User: The target is ferredoxin: MLVVTLQRDKCIGCNYCAELCPELFRMSKKDGKTVLLKSRDRKGFHTINTNEIHTYEAEQAKKACPVNIISVKTV

The starting nanobody is: EVQLVESGGGLVQPGRSLTLSCAASGFTVSDYVVGWYRQAPGKQRELVAAIYRTRIVQADSVKGRFTISRDNAKNSIYLQMNSLRPEDTALYYCAAFDRRELGYYWGQGTQVTVSS

In silico complex, binder last:
């Protein structure tokens, strides 16, 4: 199981995560910040449990985030 | 060649202010995510503030006290640090994010020490 977390309030709007991992991340047209698709928000921490098939792309999105707001864990 | 040169660090008392400067060469600061990071002894390097286009991101610990700015004509970024606290003591780095390498270009750092 892959757990991905995004601290969306801190997104700087570079679009890199959505380019590298479009299955999990998409840029909002309303505020220009990334959205972790199908995630639950708890006090600004957006979390999804998803298939491990997304691990490589999710790790690339984490590495590409210049403000380091993406966490990727395999459990 | 990309270079980032920080200046403005020093020893100050709690409650005082400092302005850090970073002169960039080899790239245009307005085209990159650029910012300030800091590393205290025994801790991991952490984001202080970053700027990209019209958007600014700040660490919660410095919100309301530190202000990042960019001067495109001088190809420079600045960090105005107000109401300094002992926990702000750290080596402060100017950085630019290189999307192709998935990493940062770093300056040498400038030391800020906040002590009585």
């Amino acid at each position: 199981m892959l757990v991905v977390t995004l601290q969306r309030d801190k997104c700087i709007g570079c679009n890199y995560c959505a380019e590298l991992c479009p299955e999990l991340f998409r840029m909002s047209k309303k505020d220009g910040k990334t959205v972790l698709l199908k995630s639950r928000d708890r006090k600004g921490f957006h979390t999804i449990n998803t298939n491990e098939i997304h691990t490589y792309e999710a790790e690339q999105a984490k590495k590409a985030c210049p403000v380091n707001i993406i966490s990727v864990k395999t459990v | 060649e990309v270079q980032l040169v920080e200046s403005g660090g020093g020893l100050v008392q709690p409650g005082r202010s400092l302005t850090l400067s970073c002169a960039a060469s080899g790239f245009t600061v307005s085209d990159y995510v650029v910012g300030w990071y800091r590393q205290a002894p025994g801790k991991q390097r952490e984001l202080v503030a970053a700027i990209y286009r019209t958007r600014i991101v700040q660490a919660d610990s410095v919100k309301g006290r530190f202000t990042i700015s960019r001067d495109n004509a001088k190809n420079s970024i600045y960090l105005q640090m107000n109401s300094l606290r002992p926990e702000d003591t750290a080596l402060y780095y100017c950085a630019a994010f290189d999307r192709r390498e998935l990493g940062y270009y770093w300056g040498q750092g400038t030391q800020v020490t906040v002590s009585s």

All structures and binding effects here are computed, not measured in experiments.

Numbering each chain sequentially, what does Y to Q at position 52, in the binder's CDR2, do?

Reply: It is predicted to destabilize the complex. Binder Y52 rests against target I12, G13 and C14, whereas the glutamine variant has no reliable pose, perhaps because a flexible amide cannot replace the ring's broad surface. The starting design remains the template, meaning the best design so far, on which each edit is made.

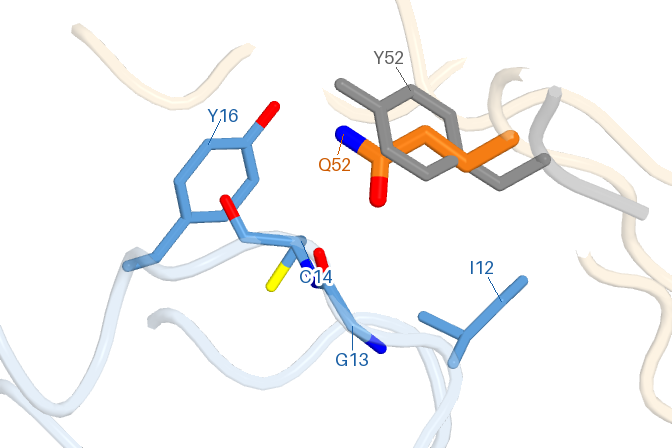
Y to Q at position 52, with the old side chain gray, the new one orange, and target I12, G13, C14 and Y16 blue. Throughout, dashed lines are the polar contacts of just the one model drawn; the text goes by what most predictions agree on, which may be fewer bonds.

User: What about R to K at position 99, in CDR3?

Reply: This edit is predicted to be harmless, with no real gain. Like arginine, lysine lies against target Y16 and forms a salt bridge with E19, which it also packs against. Either positive side chain seems to serve, and the template keeps R99.

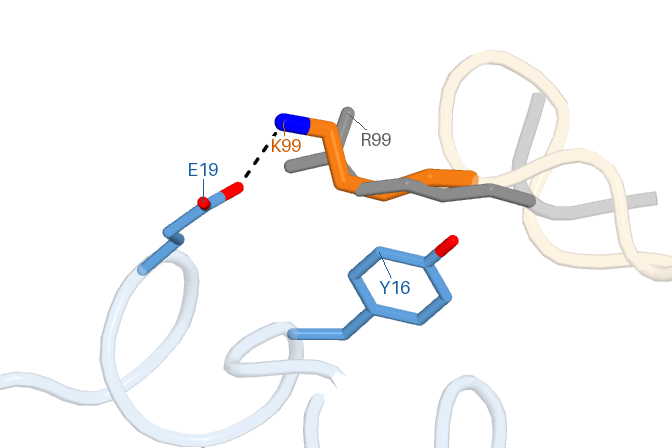
R to K at position 99, beside target Y16 and E19.

User: And V to W at position 33, in CDR1?

Reply: The prediction is strongly harmful. Binder V33 sits against target I12 and P66, and with tryptophan the binder cannot be placed confidently. The double ring may be too large for that space.

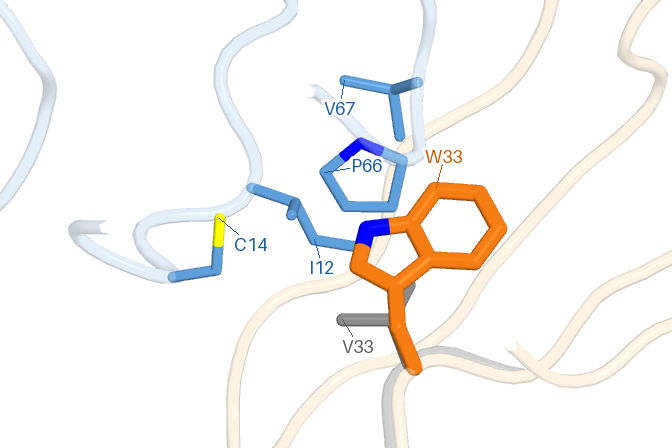
V to W at position 33, overlaid on the template's pose, with target I12, C14, P66 and V67.

User: How does V to N at position 33 fare?

Reply: It is also predicted to destabilize the complex greatly, leaving no dependable pose. Asparagine is close to valine in size, so bulk alone is an unlikely explanation. Its polar amide probably suits the nonpolar target I12 and P66 poorly.

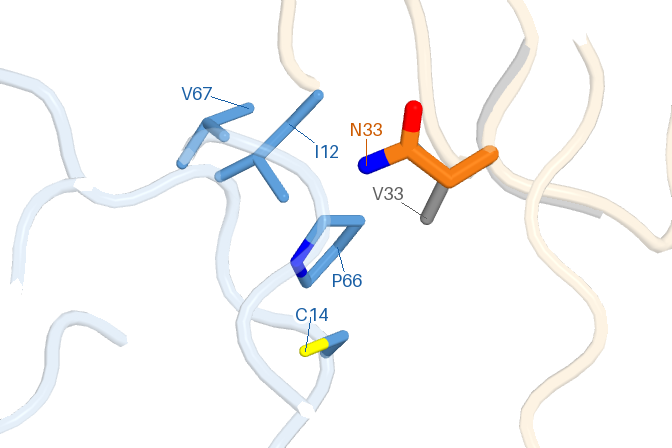
V to N at position 33, overlaid on the template's pose, with target I12, C14, P66 and V67.

User: What happens with F to L at position 97, in CDR3?

Reply: Leucine is predicted to be harmful. Binder F97 spans target Y16, A64 and P66. The variant's contacts are uncertain, but a smaller, nonaromatic side chain plausibly covers less of that patch.

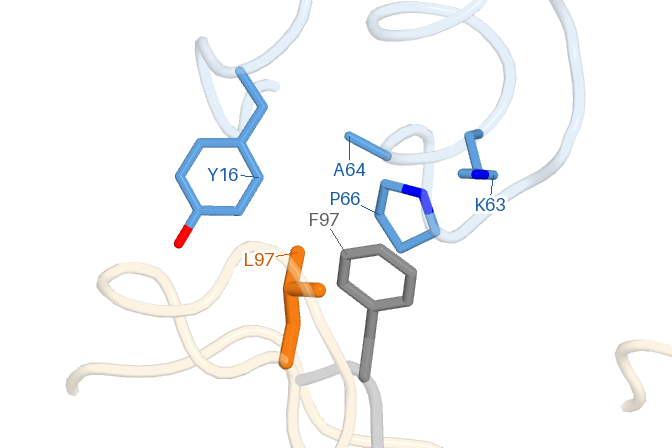
F to L at position 97, near target Y16, K63, A64 and P66.

User: And Q to D at position 58, in CDR2?

Reply: The predicted effect is neutral. Neither residue keeps a steady contact with the target, which probably explains why the added charge matters little. Q58 stays.

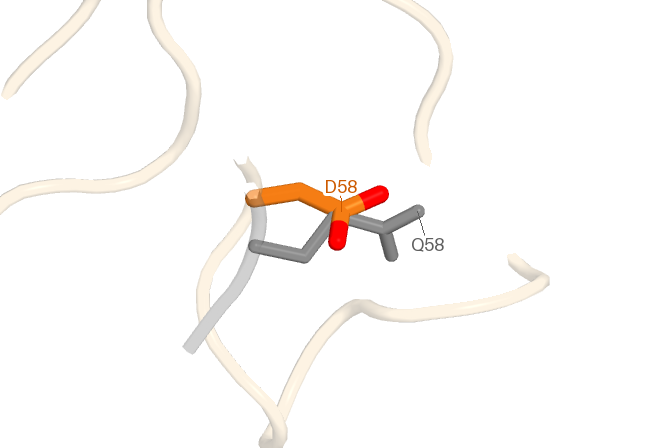
Q to D at position 58, with no target residue near enough to draw.

User: What does Y to T at position 52 do?

Reply: It is predicted to be very harmful. Tyrosine's fit against target I12, G13 and C14 gives way to an uncertain pose. Short, branched threonine probably cannot reach across this loop.

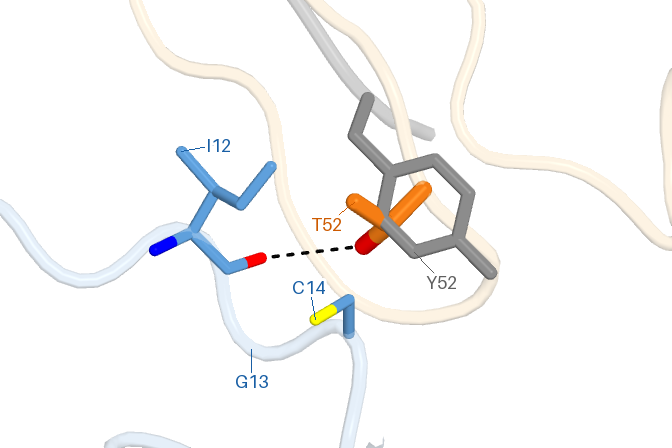
Y to T at position 52, facing target I12, G13 and C14.

User: How about I to T at position 51, in CDR2?

Reply: This one is predicted to be harmless. Both side chains only graze target I12, so the interface seems to depend little on this position's polarity. The template is unchanged.

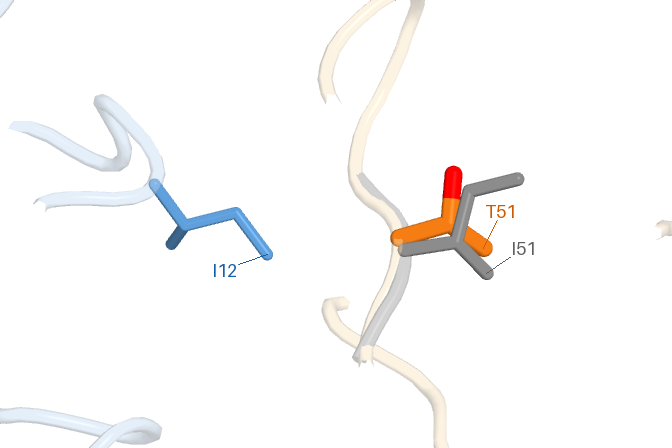
I to T at position 51, with target I12.

User: And I to L at position 51?

Reply: Predicted stability is about the same. Leucine, like isoleucine, just brushes target I12. Elsewhere, binder V57 loses contact with target V67 at no apparent cost. The template keeps I51.

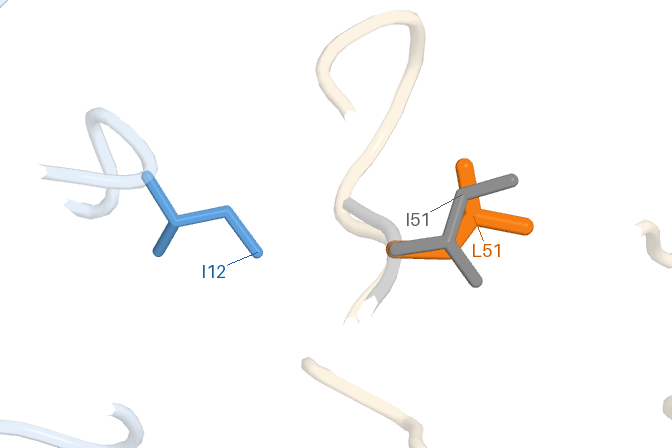
I to L at position 51, with target I12.

User: What comes of Y to A at position 52?

Reply: Alanine is predicted to destabilize the complex. It removes the ring that covers target I12, G13 and C14, and no trustworthy pose emerges. Lost packing is a likely cause, though the contacts do not explain why threonine fares worse than alanine.

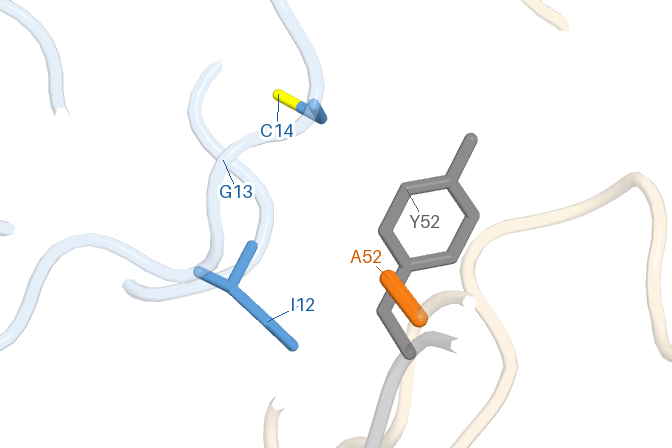
Y to A at position 52, facing target I12, G13 and C14.

User: What about V to Y at position 33?

Reply: A large destabilization is predicted. The binder has no well-defined placement, and as with tryptophan, a ring may crowd the spot where valine meets target I12 and P66.

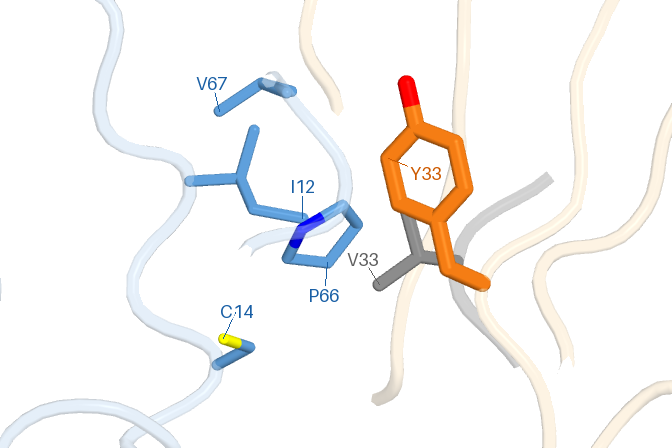
V to Y at position 33, among target I12, C14, P66 and V67.

User: And V to L at position 33?

Reply: It is predicted to be harmful, though less so than the other edits here. The pose is again uncertain. Leucine is nonpolar but longer and differently branched, which suggests that target I12 and P66 favor valine's shape as well as its chemistry.

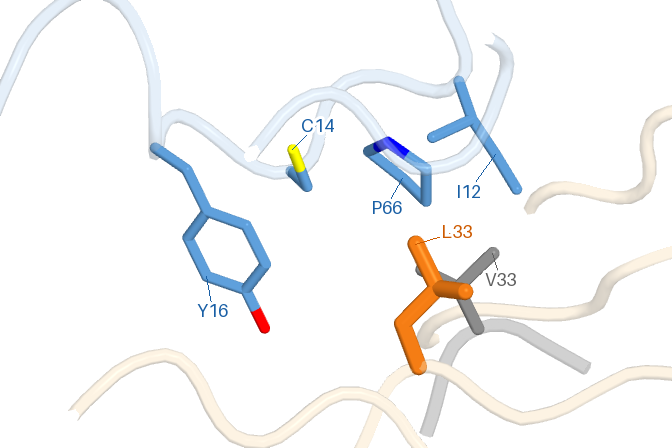
V to L at position 33, among target I12, C14, Y16 and P66.

User: How does F to W at position 97 fare?

Reply: Tryptophan is predicted to stabilize the complex. It meets the same target residues as phenylalanine, Y16, A64 and P66, while binder V57 loses its contact with target V67. A broader ring probably covers the patch more fully, consistent with leucine doing worse. W97 enters the template.

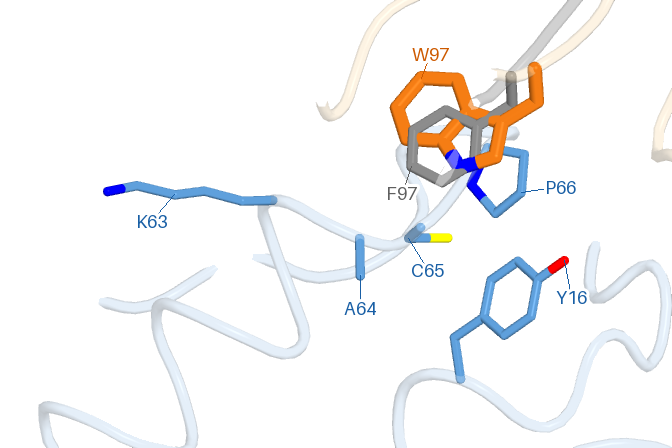
F to W at position 97, near target Y16, K63, A64, C65 and P66.

User: On that template, what does Y to M at position 52 do?

Reply: This edit is predicted to be harmful. Methionine keeps tyrosine's contacts with target I12 and C14 but loses G13, and a new contact between binder V57 and target K10 does not compensate. Glycine leaves its backbone exposed, and a flat ring may lie against it better than any replacement tried. Y52 stays.

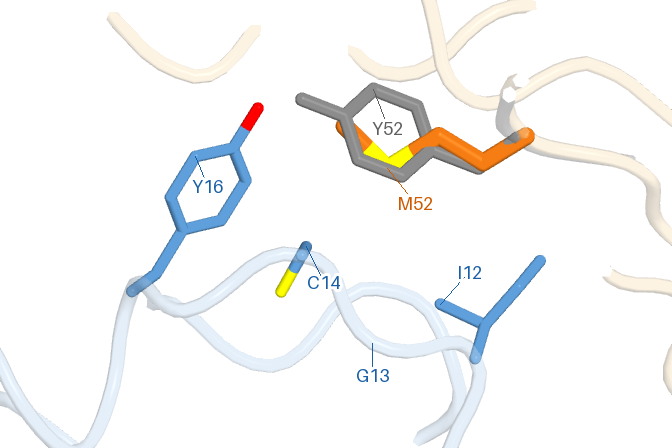
Y to M at position 52, facing target I12, G13, C14 and Y16.

User: What about A to V at position 50, in CDR2?

Reply: Valine is predicted to be helpful. Alanine only grazes target I12, while valine lightly touches both I12 and V67, and binder V57 gains contact with target K10. The extra methyl groups may fill a small gap, although such light contacts make that explanation tentative. The template now carries V50 and W97.

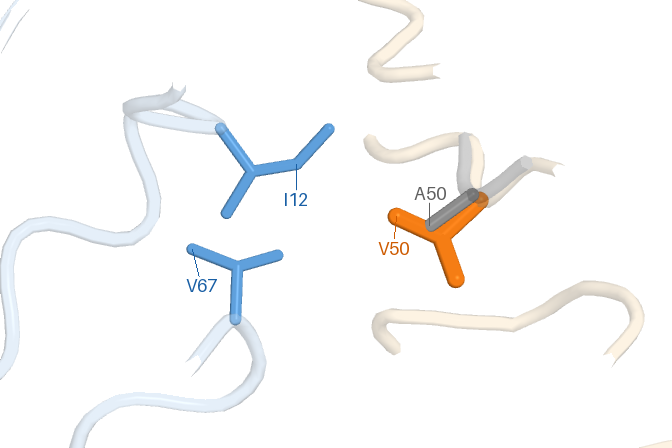
A to V at position 50, beside target I12 and V67.

User: And R to L at position 55, in CDR2?

Reply: The complex is predicted to become more stable. Arginine lies against target I12 and G32 and hydrogen-bonds to the backbone of D31. Leucine gives up that bond and nestles against target I12 and K33. Nonpolar packing, perhaps along the lysine's hydrocarbon stem, may outweigh the loss, and removing a positive charge near K33 could also help. L55 joins the template.

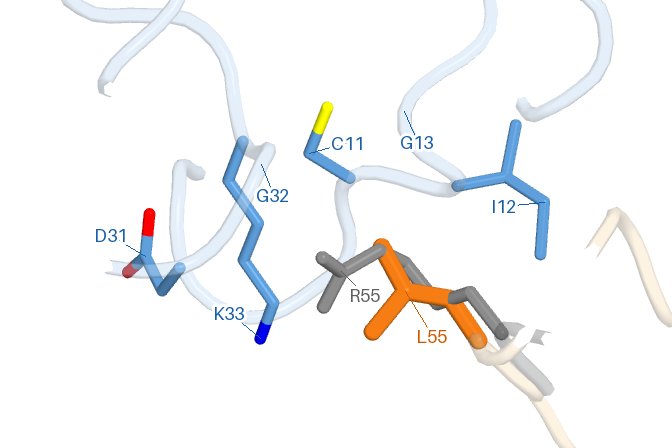
R to L at position 55, with target C11, I12, G13, D31, G32 and K33.

User: Which design ranks best across these trials, and what does this target want from a binder?

Reply: The best combines V50, L55 and W97: EVQLVESGGGLVQPGRSLTLSCAASGFTVSDYVVGWYRQAPGKQRELVAVIYRTLIVQADSVKGRFTISRDNAKNSIYLQMNSLRPEDTALYYCAAWDRRELGYYWGQGTQVTVSS

It is predicted to form a far more stable complex than the starting design, and its interface is modelled with confidence.

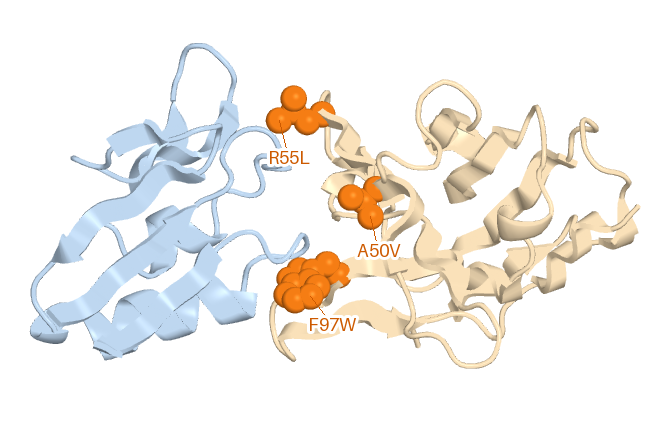
The whole final complex, with the target pale blue, the binder pale orange, and side chains that differ from the start as orange spheres.

The predictions favor close nonpolar packing around target I12, supplied by binder V33, V50, Y52, L55 and V57. Position 33 does best with compact valine, which also meets target P66, and position 52 with an aromatic ring across target I12, G13 and C14. Valine is preferred to alanine at 50, and leucine to arginine at 55.

At binder position 97, they favor a large aromatic side chain, with tryptophan covering target Y16, A64, C65 and P66 in the final model. At 99, either arginine or lysine pairs with target E19. Binder D60 forms a salt bridge with target K10, binder L102 rests on target K63 and A64, and binder Y104 hydrogen-bonds to the backbone of target P66, though no trial tests these positions. Binder positions 51 and 58 tolerate the edits tried.

The predictions argue against larger or polar side chains at 33, against losing the ring at 52, and against a smaller, nonaromatic residue at 97.